Biochemist: The target is a RelE/StbE-family mRNA interferase toxin from a Candidatus Levybacteria bacterium. Where does our 82-residue minibinder sit on it?

Target: MNQRRKDEFEIVLPSSGKGKRELELLHRRRKRQVEKALSKLRNNPTDYTVKGIEKINEHNLGEYTIRVSKGDRIYYDVDRKNKRVLLLRAGKHDLYRLL

Starting binder: SLREAVRRAFRELVGADPSDELLDAAEELYRRSGDDEVYREFREAVSRDTPGYSPAQKRKVFRALEVEVAAATRTVDELEAQ

This is the structural model for those sequences.
């Protein structure tokens, strides 16, 4: 029995060209690690006990971030009402803090 | 429909109807997802429809509407299929 589709969050891509390009490039560079991170987001995108998920105090990039690899993160918002995760930005952690 | 979803989300957060210009911008963003100029115009339309809101409040409204447009466009499954 596949429980994933009924109980999981839907992950949606950002509408910005910048965010789309960042996610595409990161997915190309870190395919398996990105797919693993997305699986965690489908399951519980706001669970701080999940390794790599953090709430962002500097919310220009999003409400949350998830670690993909050393130095790479995906930034996202969560729509709990409709069980959706909006991916916003992706890439090097230190670079996005300077924005 | 996308217009109805955007209108509903805007009403829930703002308590008023969005302009036709904002609804048109949302449809254009749906048709041209990934175009940064269209994205900027949509953000600006949301800002115009929320006069007096702080930048944080405008961002919250904008993000809520963007999620409706993104959900209508396509899912991450397209990314993973590459």

Structural biologist: Across several strands and the neighboring loops and helices. Every structure and effect here comes from comparing computed models, with nothing measured. Residues are the binder's unless called the target's, and each mutant is built on the best design so far, the template.

Biochemist: Arg59, in helix 4, rests against target His59. Should I worry that Arg59→Tyr might wreck binding?

Structural biologist: No, predicted binding improves, and this becomes the template. Tyrosine keeps that contact and hydrogen-bonds to the target's His59 backbone and Asp77, which probably outweighs contacts lost by Arg63 and Glu66.

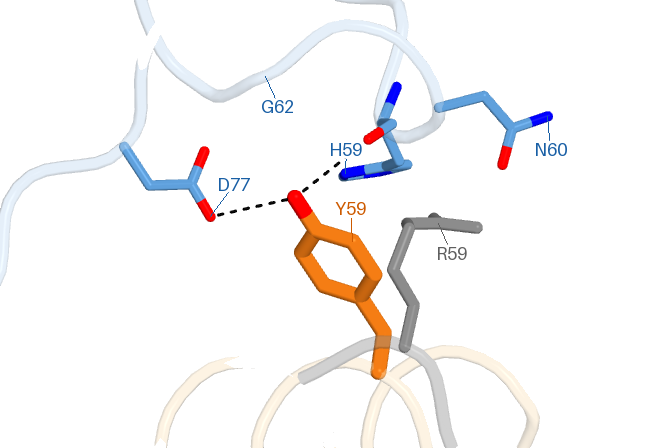
Arg59→Tyr beside target His59, Asn60 and Asp77, with the old side chain gray, the new one orange and target residues blue. Only one of the repeated predictions is pictured each time, with dashes for its possible hydrogen bonds; the description keeps to bonds found in a majority of the models.

Biochemist: Glu68 forms a salt bridge with target Arg84 but lies near target Asp79, a like charge. I need something at least as good as the template. Does Glu68→Arg clear that bar?

Structural biologist: No, it falls short in the prediction. Arginine only grazes target Asn82. The bridge apparently matters more than relieving the repulsion.

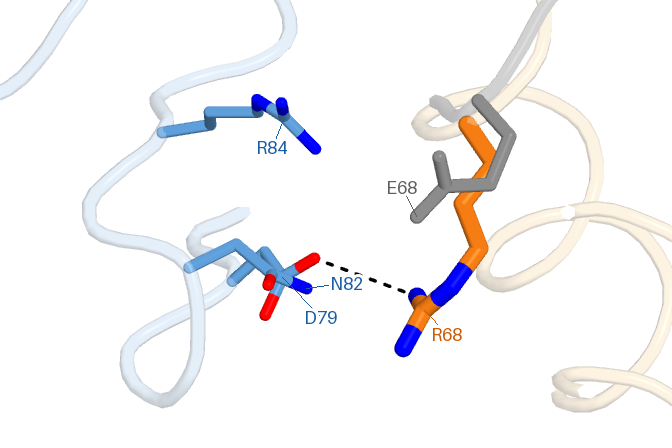
Glu68→Arg with target Asp79, Asn82 and Arg84.

Biochemist: Tyr39 lies against target Ser15 and Ser16, and Glu66 against target Leu86. Does Tyr39→Thr with Glu66→Arg compromise recognition?

Structural biologist: Yes, predicted recognition suffers, and the binder docks differently. Thr39 meets target Asn60, while Arg66 reaches the target's Asp77 and the backbone of His59 and Asn60. These contacts seem a poor trade, though either mutation could be responsible.

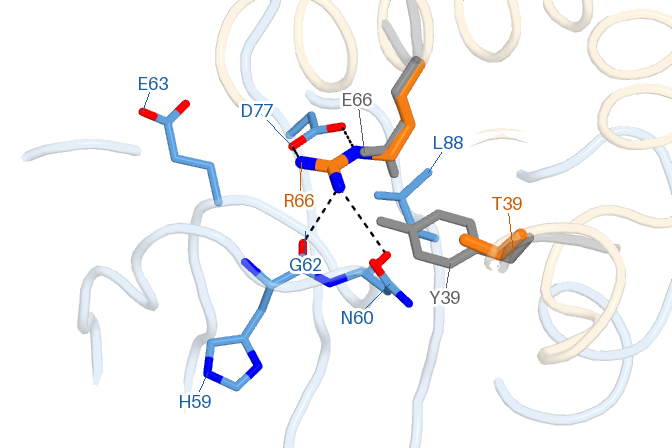
Glu66→Arg and Tyr39→Thr near target His59, Asn60 and Asp77, with the old binder laid onto the new pose.

Biochemist: Val67 and Glu68 contact target Arg84, and Ala70 touches target Val12. Could Val67→Glu, Glu68→Asp and Ala70→Met together hurt binding?

Structural biologist: Yes, predicted binding is far worse, with no reliable placement. A new charge near the target's acidic residues, or crowding at position 70, might explain it.

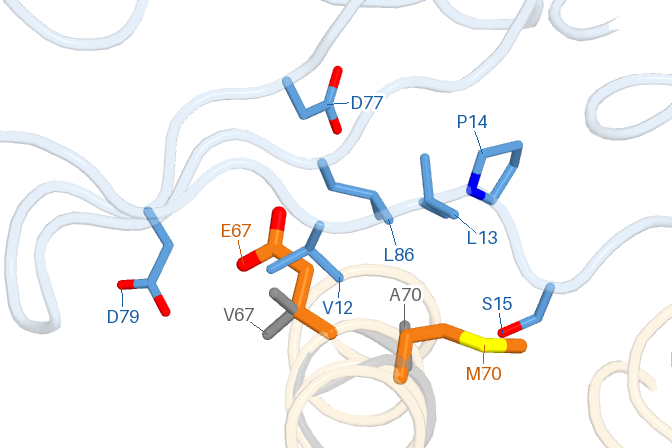
Val67→Glu and Ala70→Met laid onto the earlier pose, near target Val12, Asp77 and Asp79.

Biochemist: Glu12 pairs with target Lys81, Glu68 with target Arg84, and Ala70 meets target Val12. Does combining Glu12→Gln, Glu68→Tyr and Ala70→His measure up to the template?

Structural biologist: No, it is predicted to fall far short, and its docking is uncertain. Removing those bridging charges and enlarging the alanine are all plausible causes.

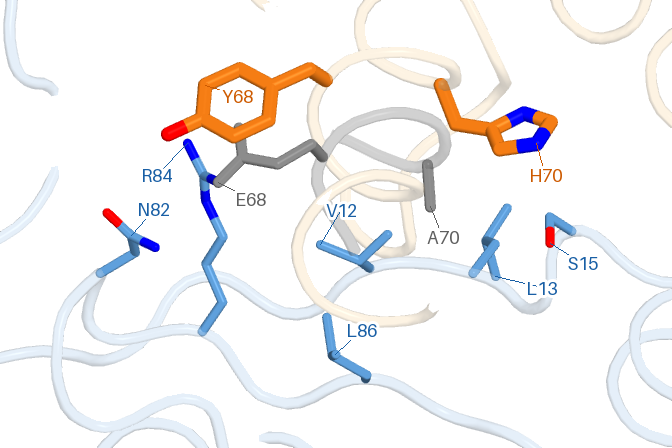
Ala70→His and Glu68→Tyr with target Val12, Asn82 and Arg84.

Biochemist: Back to Tyr39, against target Ser15 and Ser16. Does Tyr39→Phe impair recognition?

Structural biologist: No, predicted recognition is about the same, so the template stays. Phenylalanine covers the same serines, suggesting the hydroxyl is dispensable.

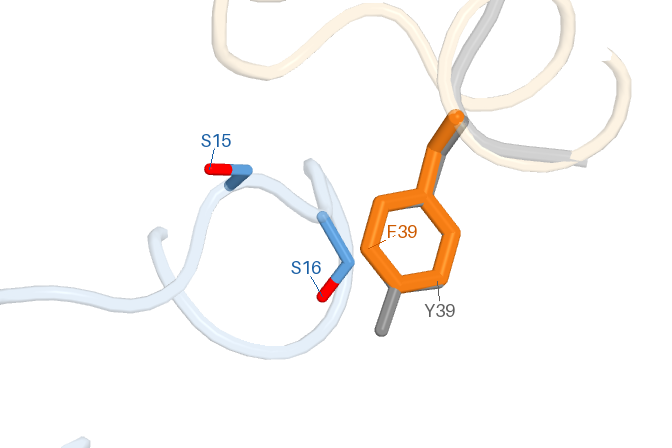
Tyr39→Phe with target Ser15 and Ser16.

Biochemist: Arg63 bridges to target Asp77 and leans on target Leu88. Is Arg63→Glu cause for concern?

Structural biologist: Yes, binding is predicted to worsen sharply, and no dependable pose emerges. Reversing the charge probably turns attraction to that aspartate into repulsion.

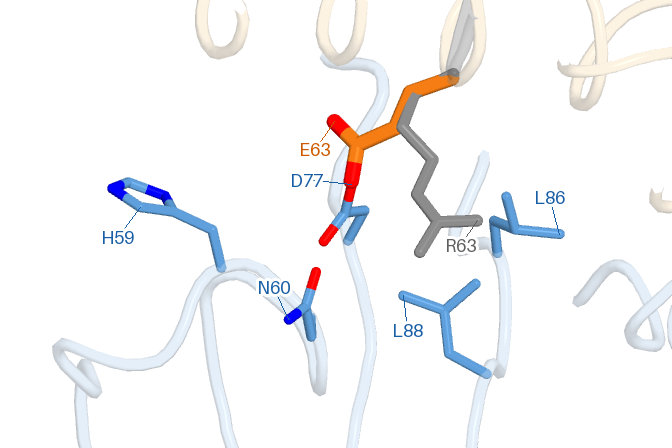
Arg63→Glu laid onto the earlier pose, near target Asp77 and Leu88.

Biochemist: Val67 sits against target Arg84. Is Val67→Met at least as good as the template?

Structural biologist: Yes, it surpasses it in the prediction and takes its place. Methionine touches the target's Leu86 as well as Arg84, so its longer, flexible side chain probably covers these strands better.

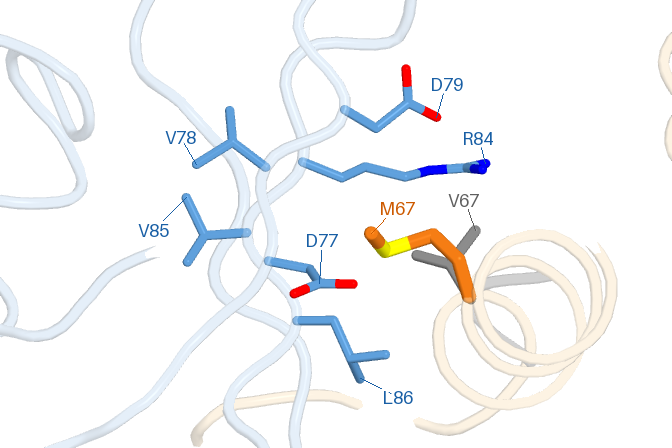
Val67→Met with target Asp77, Arg84 and Leu86.

Biochemist: Asp36 hydrogen-bonds to the backbone of target Gly17 and Lys18. Glu66 contacts target Ser15 and Leu86, and Glu68 bridges to target Arg84. Do Asp36→Tyr, Glu66→Leu and Glu68→Asn together compromise recognition?

Structural biologist: Yes, severely in the model, which cannot place the binder with confidence. Each mutation removes an interacting carboxylate, so I can't assign blame.

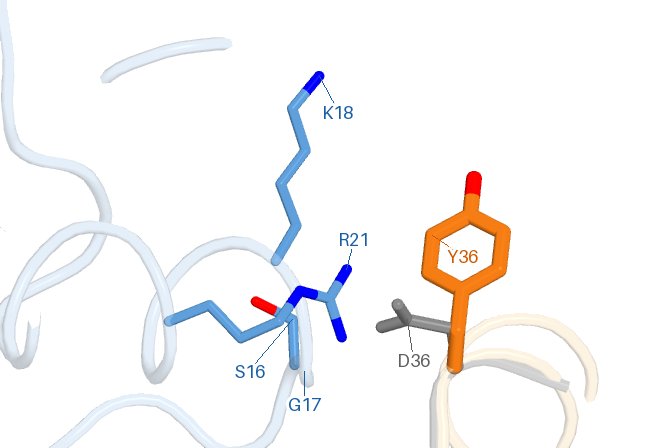
Asp36→Tyr laid onto the earlier pose, near target Gly17, Lys18 and Arg21.

Biochemist: Should I worry about Asp36→Tyr alone, at that same target Gly17 and Lys18 backbone?

Structural biologist: Yes, it suffices to make predicted binding far worse. Tyrosine finds no lasting contact. A small carboxylate suits the exposed backbone NH groups at the start of a helix, and a bulky ring presumably cannot substitute.

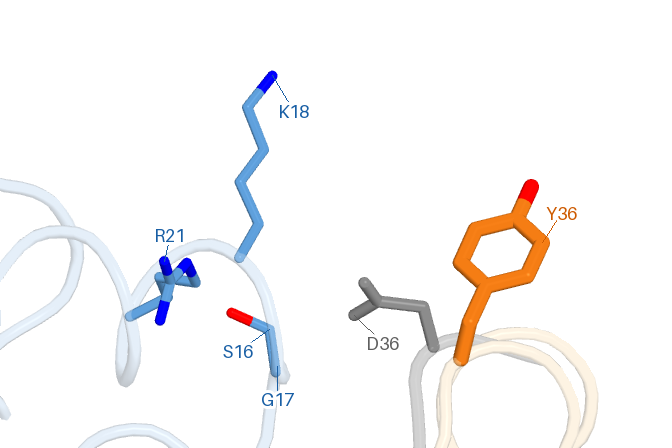
Asp36→Tyr with target Gly17, Lys18 and Arg21.

Biochemist: Take Asp36 on that backbone, Glu68 on target Arg84, and Leu79 on target Leu13 and Leu23. Does Asp36→Glu with Glu68→Lys and Leu79→Met clear the bar?

Structural biologist: No, it misses by a wide predicted margin. Glu36 keeps the backbone bonds, but Lys68 merely brushes target Asn82 and Met79 has no consistent partner. The lost bridge and hydrophobic packing may both contribute.

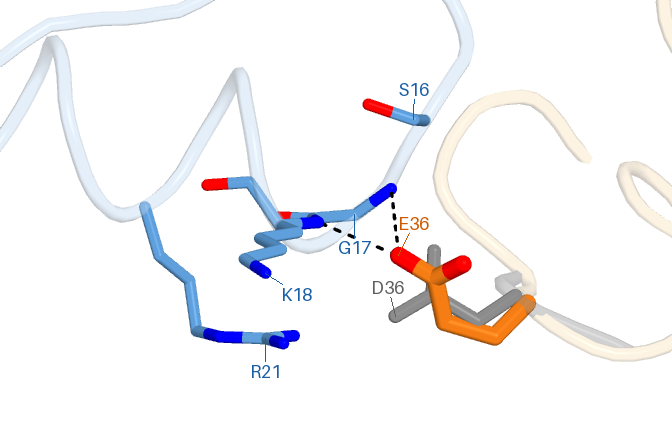
Asp36→Glu with target Gly17, Lys18 and Arg21.

Biochemist: Ala71 touches target Arg84. Does Ala71→Met harm recognition?

Structural biologist: No, predicted recognition hardly changes, and we keep the template. Methionine also reaches target Glu10 and Val12, so there seems to be room, but the added contact brings no clear gain.

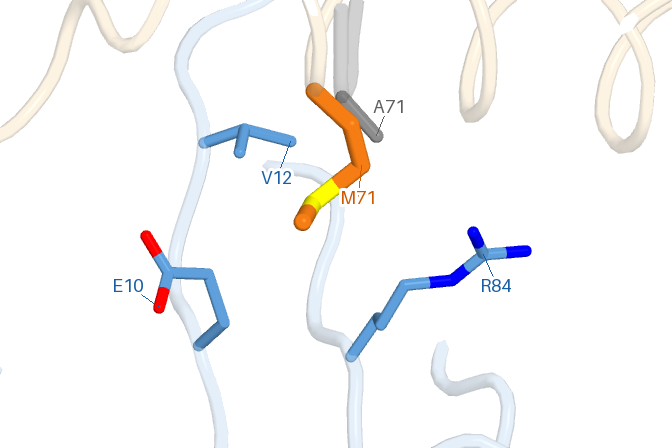
Ala71→Met with target Glu10, Val12 and Arg84.

Biochemist: Leu29 touches target Ser15, Asp36 holds the target's Gly17 and Lys18 backbone, and Glu68 pairs with target Arg84. Might Leu29→Met, Asp36→Glu and Glu68→Asp together damage binding?

Structural biologist: Yes, predicted binding drops steeply. Yet each replacement keeps those interactions. Ser33 loses a hydrogen bond to target Lys20, but other contacts appear, so the contacts don't really explain the drop.

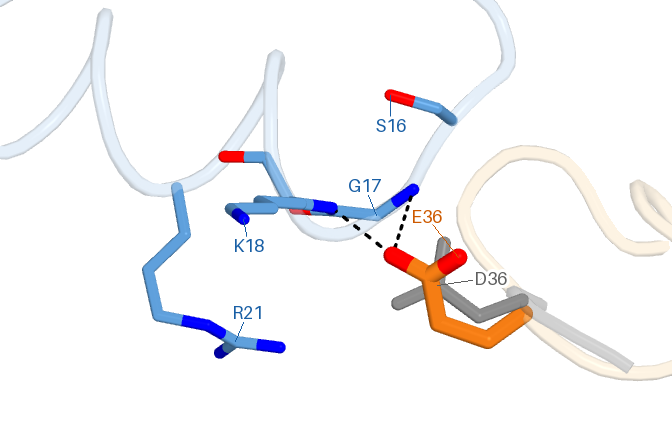
Asp36→Glu beside target Ser16, Gly17 and Lys18.

Biochemist: Arg43 skims target Asn60, and Glu80 has no regular partner in this template. Does Arg43→Glu with Glu80→Leu hold its own?

Structural biologist: Yes, it is predicted to do better, and becomes the template. Glu43 makes no stable contact, while Leu80 settles against target His27 and Leu38. Hydrophobic packing on these helices is a plausible reason, though neither mutation appears alone.

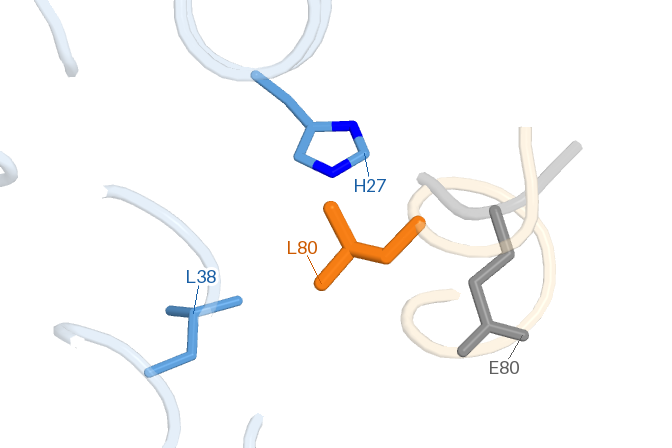
Glu80→Leu with target His27 and Leu38.

Biochemist: Glu66 hydrogen-bonds to the target's Ser15 backbone and touches its Leu86, while Arg74 grazes target Glu10. Does Glu66→Arg with Arg74→Gly compromise recognition?

Structural biologist: Yes, predicted recognition is much poorer, and the pose shifts. Arg66 turns to target Asp77 and Leu88, Arg63 leaves that leucine, and Gly74 forms a backbone hydrogen bond with target Leu13. The arginines may compete for one site, although the glycine could also matter.

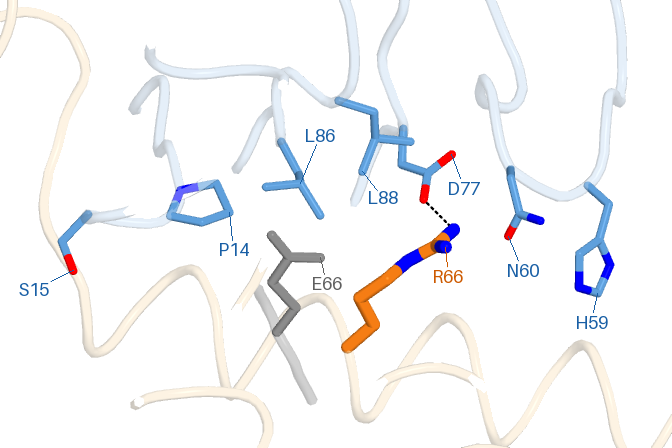
Glu66→Arg with target Ser15, Asp77, Leu86 and Leu88.

Biochemist: Pro55 and Arg74 lightly touch target His59 and Glu10, respectively, and Thr75 rests on target Leu13. Should Pro55→Glu, Arg74→Asn and Thr75→Gly together worry me?

Structural biologist: No, the model expects stronger binding, so all are carried forward. Glu55 and Asn74 have no steady partners, and Gly75 only brushes target Ile11 and Leu13. Contacts don't explain the gain; perhaps the loop before helix 5 settles more easily.

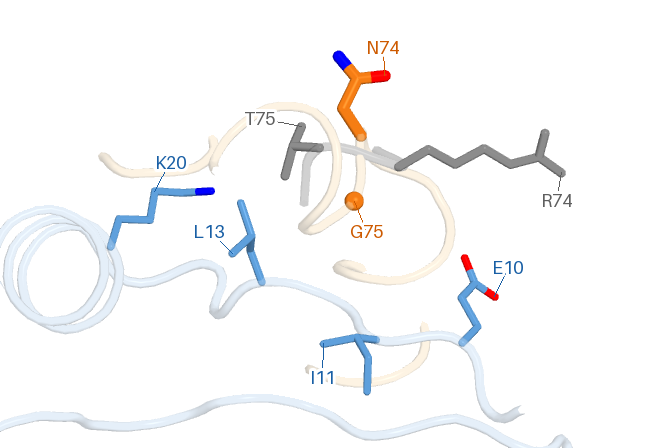
Thr75→Gly and Arg74→Asn with target Glu10, Ile11 and Leu13.

Biochemist: Ala9 makes no persistent contact, and the binder's Asp77 just reaches target Arg42. Is Ala9→Val with Asp77→Glu as good as the template?

Structural biologist: Yes, it roughly matches it in the prediction, without replacing it. Val9 still has no partner. The longer Glu77 bridges to target Arg42, but that pairing may be too solvent-exposed to add much.

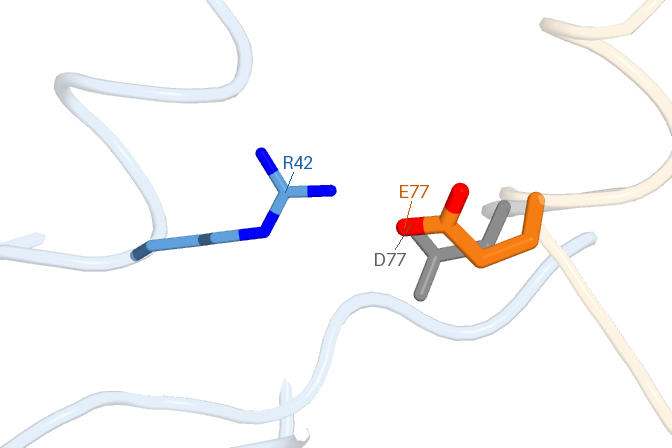
Asp77→Glu with target Arg42.

Biochemist: Glu12 and Glu68 still pair with target Lys81 and Arg84, and Ala70 touches target Val12. Do Glu12→Trp, Glu68→Trp and Ala70→Ile together disrupt recognition?

Structural biologist: Yes, predicted recognition is far worse, with no trustworthy pose. Lost salt bridges and added bulk could each be responsible.

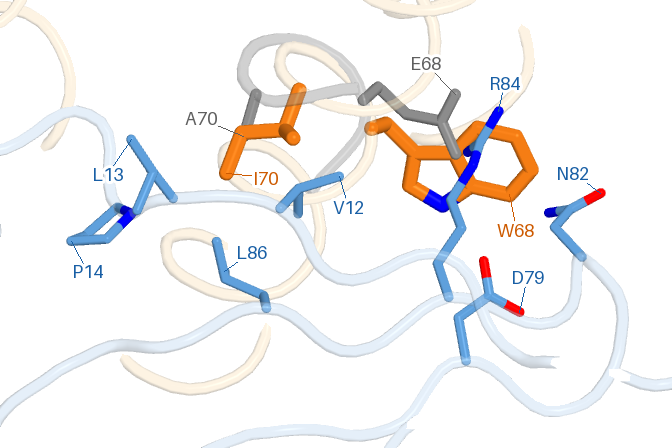
Ala70→Ile and Glu68→Trp laid onto the earlier pose, near target Val12, Asp79 and Arg84.

Biochemist: Which design comes out best overall?

Structural biologist: The one carrying Arg43→Glu, Pro55→Glu, Arg59→Tyr, Val67→Met, Arg74→Asn, Thr75→Gly and Glu80→Leu. Its interface is confidently modelled, and its predicted binding is far better than the starting design's.

Best binder: SLREAVRRAFRELVGADPSDELLDAAEELYRRSGDDEVYREFEEAVSRDTPGYSEAQKYKVFRALEMEVAAATNGVDELLAQ

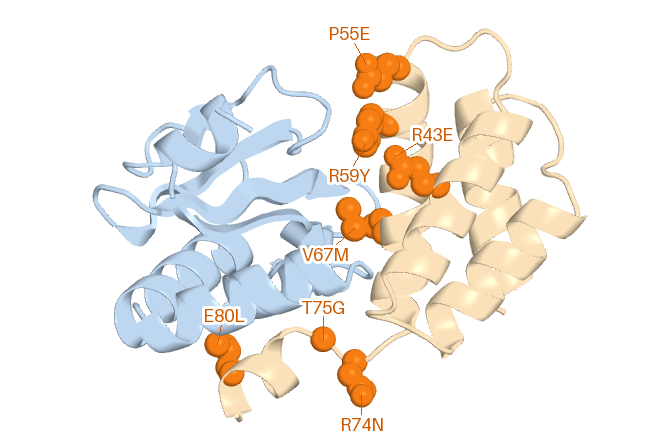
The final complex, with the target pale blue, the binder pale orange and side chains that differ from the start as orange spheres.

Biochemist: So what does this target want from a binder?

Structural biologist: The predictions favor well-placed charges around hydrophobic packing. Keep Asp36 at the backbone of target Gly17 and Lys18, Arg63 against target Asp77, and Glu68 against target Arg84. Glu66 at target Ser15 and Glu12 at target Lys81 also look worth keeping, though neither is mutated alone.

Methionine suits position 67, over target Arg84 and Leu86. Tyrosine suits 59, beside target His59 and Asn60, although its early hydrogen bonds are absent from the final model. Either tyrosine or phenylalanine serves at 39. In helix 5, Val76, Leu79 and Leu80 supply nonpolar side chains for target Ile11, Leu13, Leu23 and Leu38.

Avoid charge reversals at 63 and 68, and tyrosine at 36. Be wary of arginine at 66, glutamate at 36 and anything larger than alanine at 70, which fare poorly but only appear in combinations. Extra contacts, as at 71 and 77, need not improve predicted binding.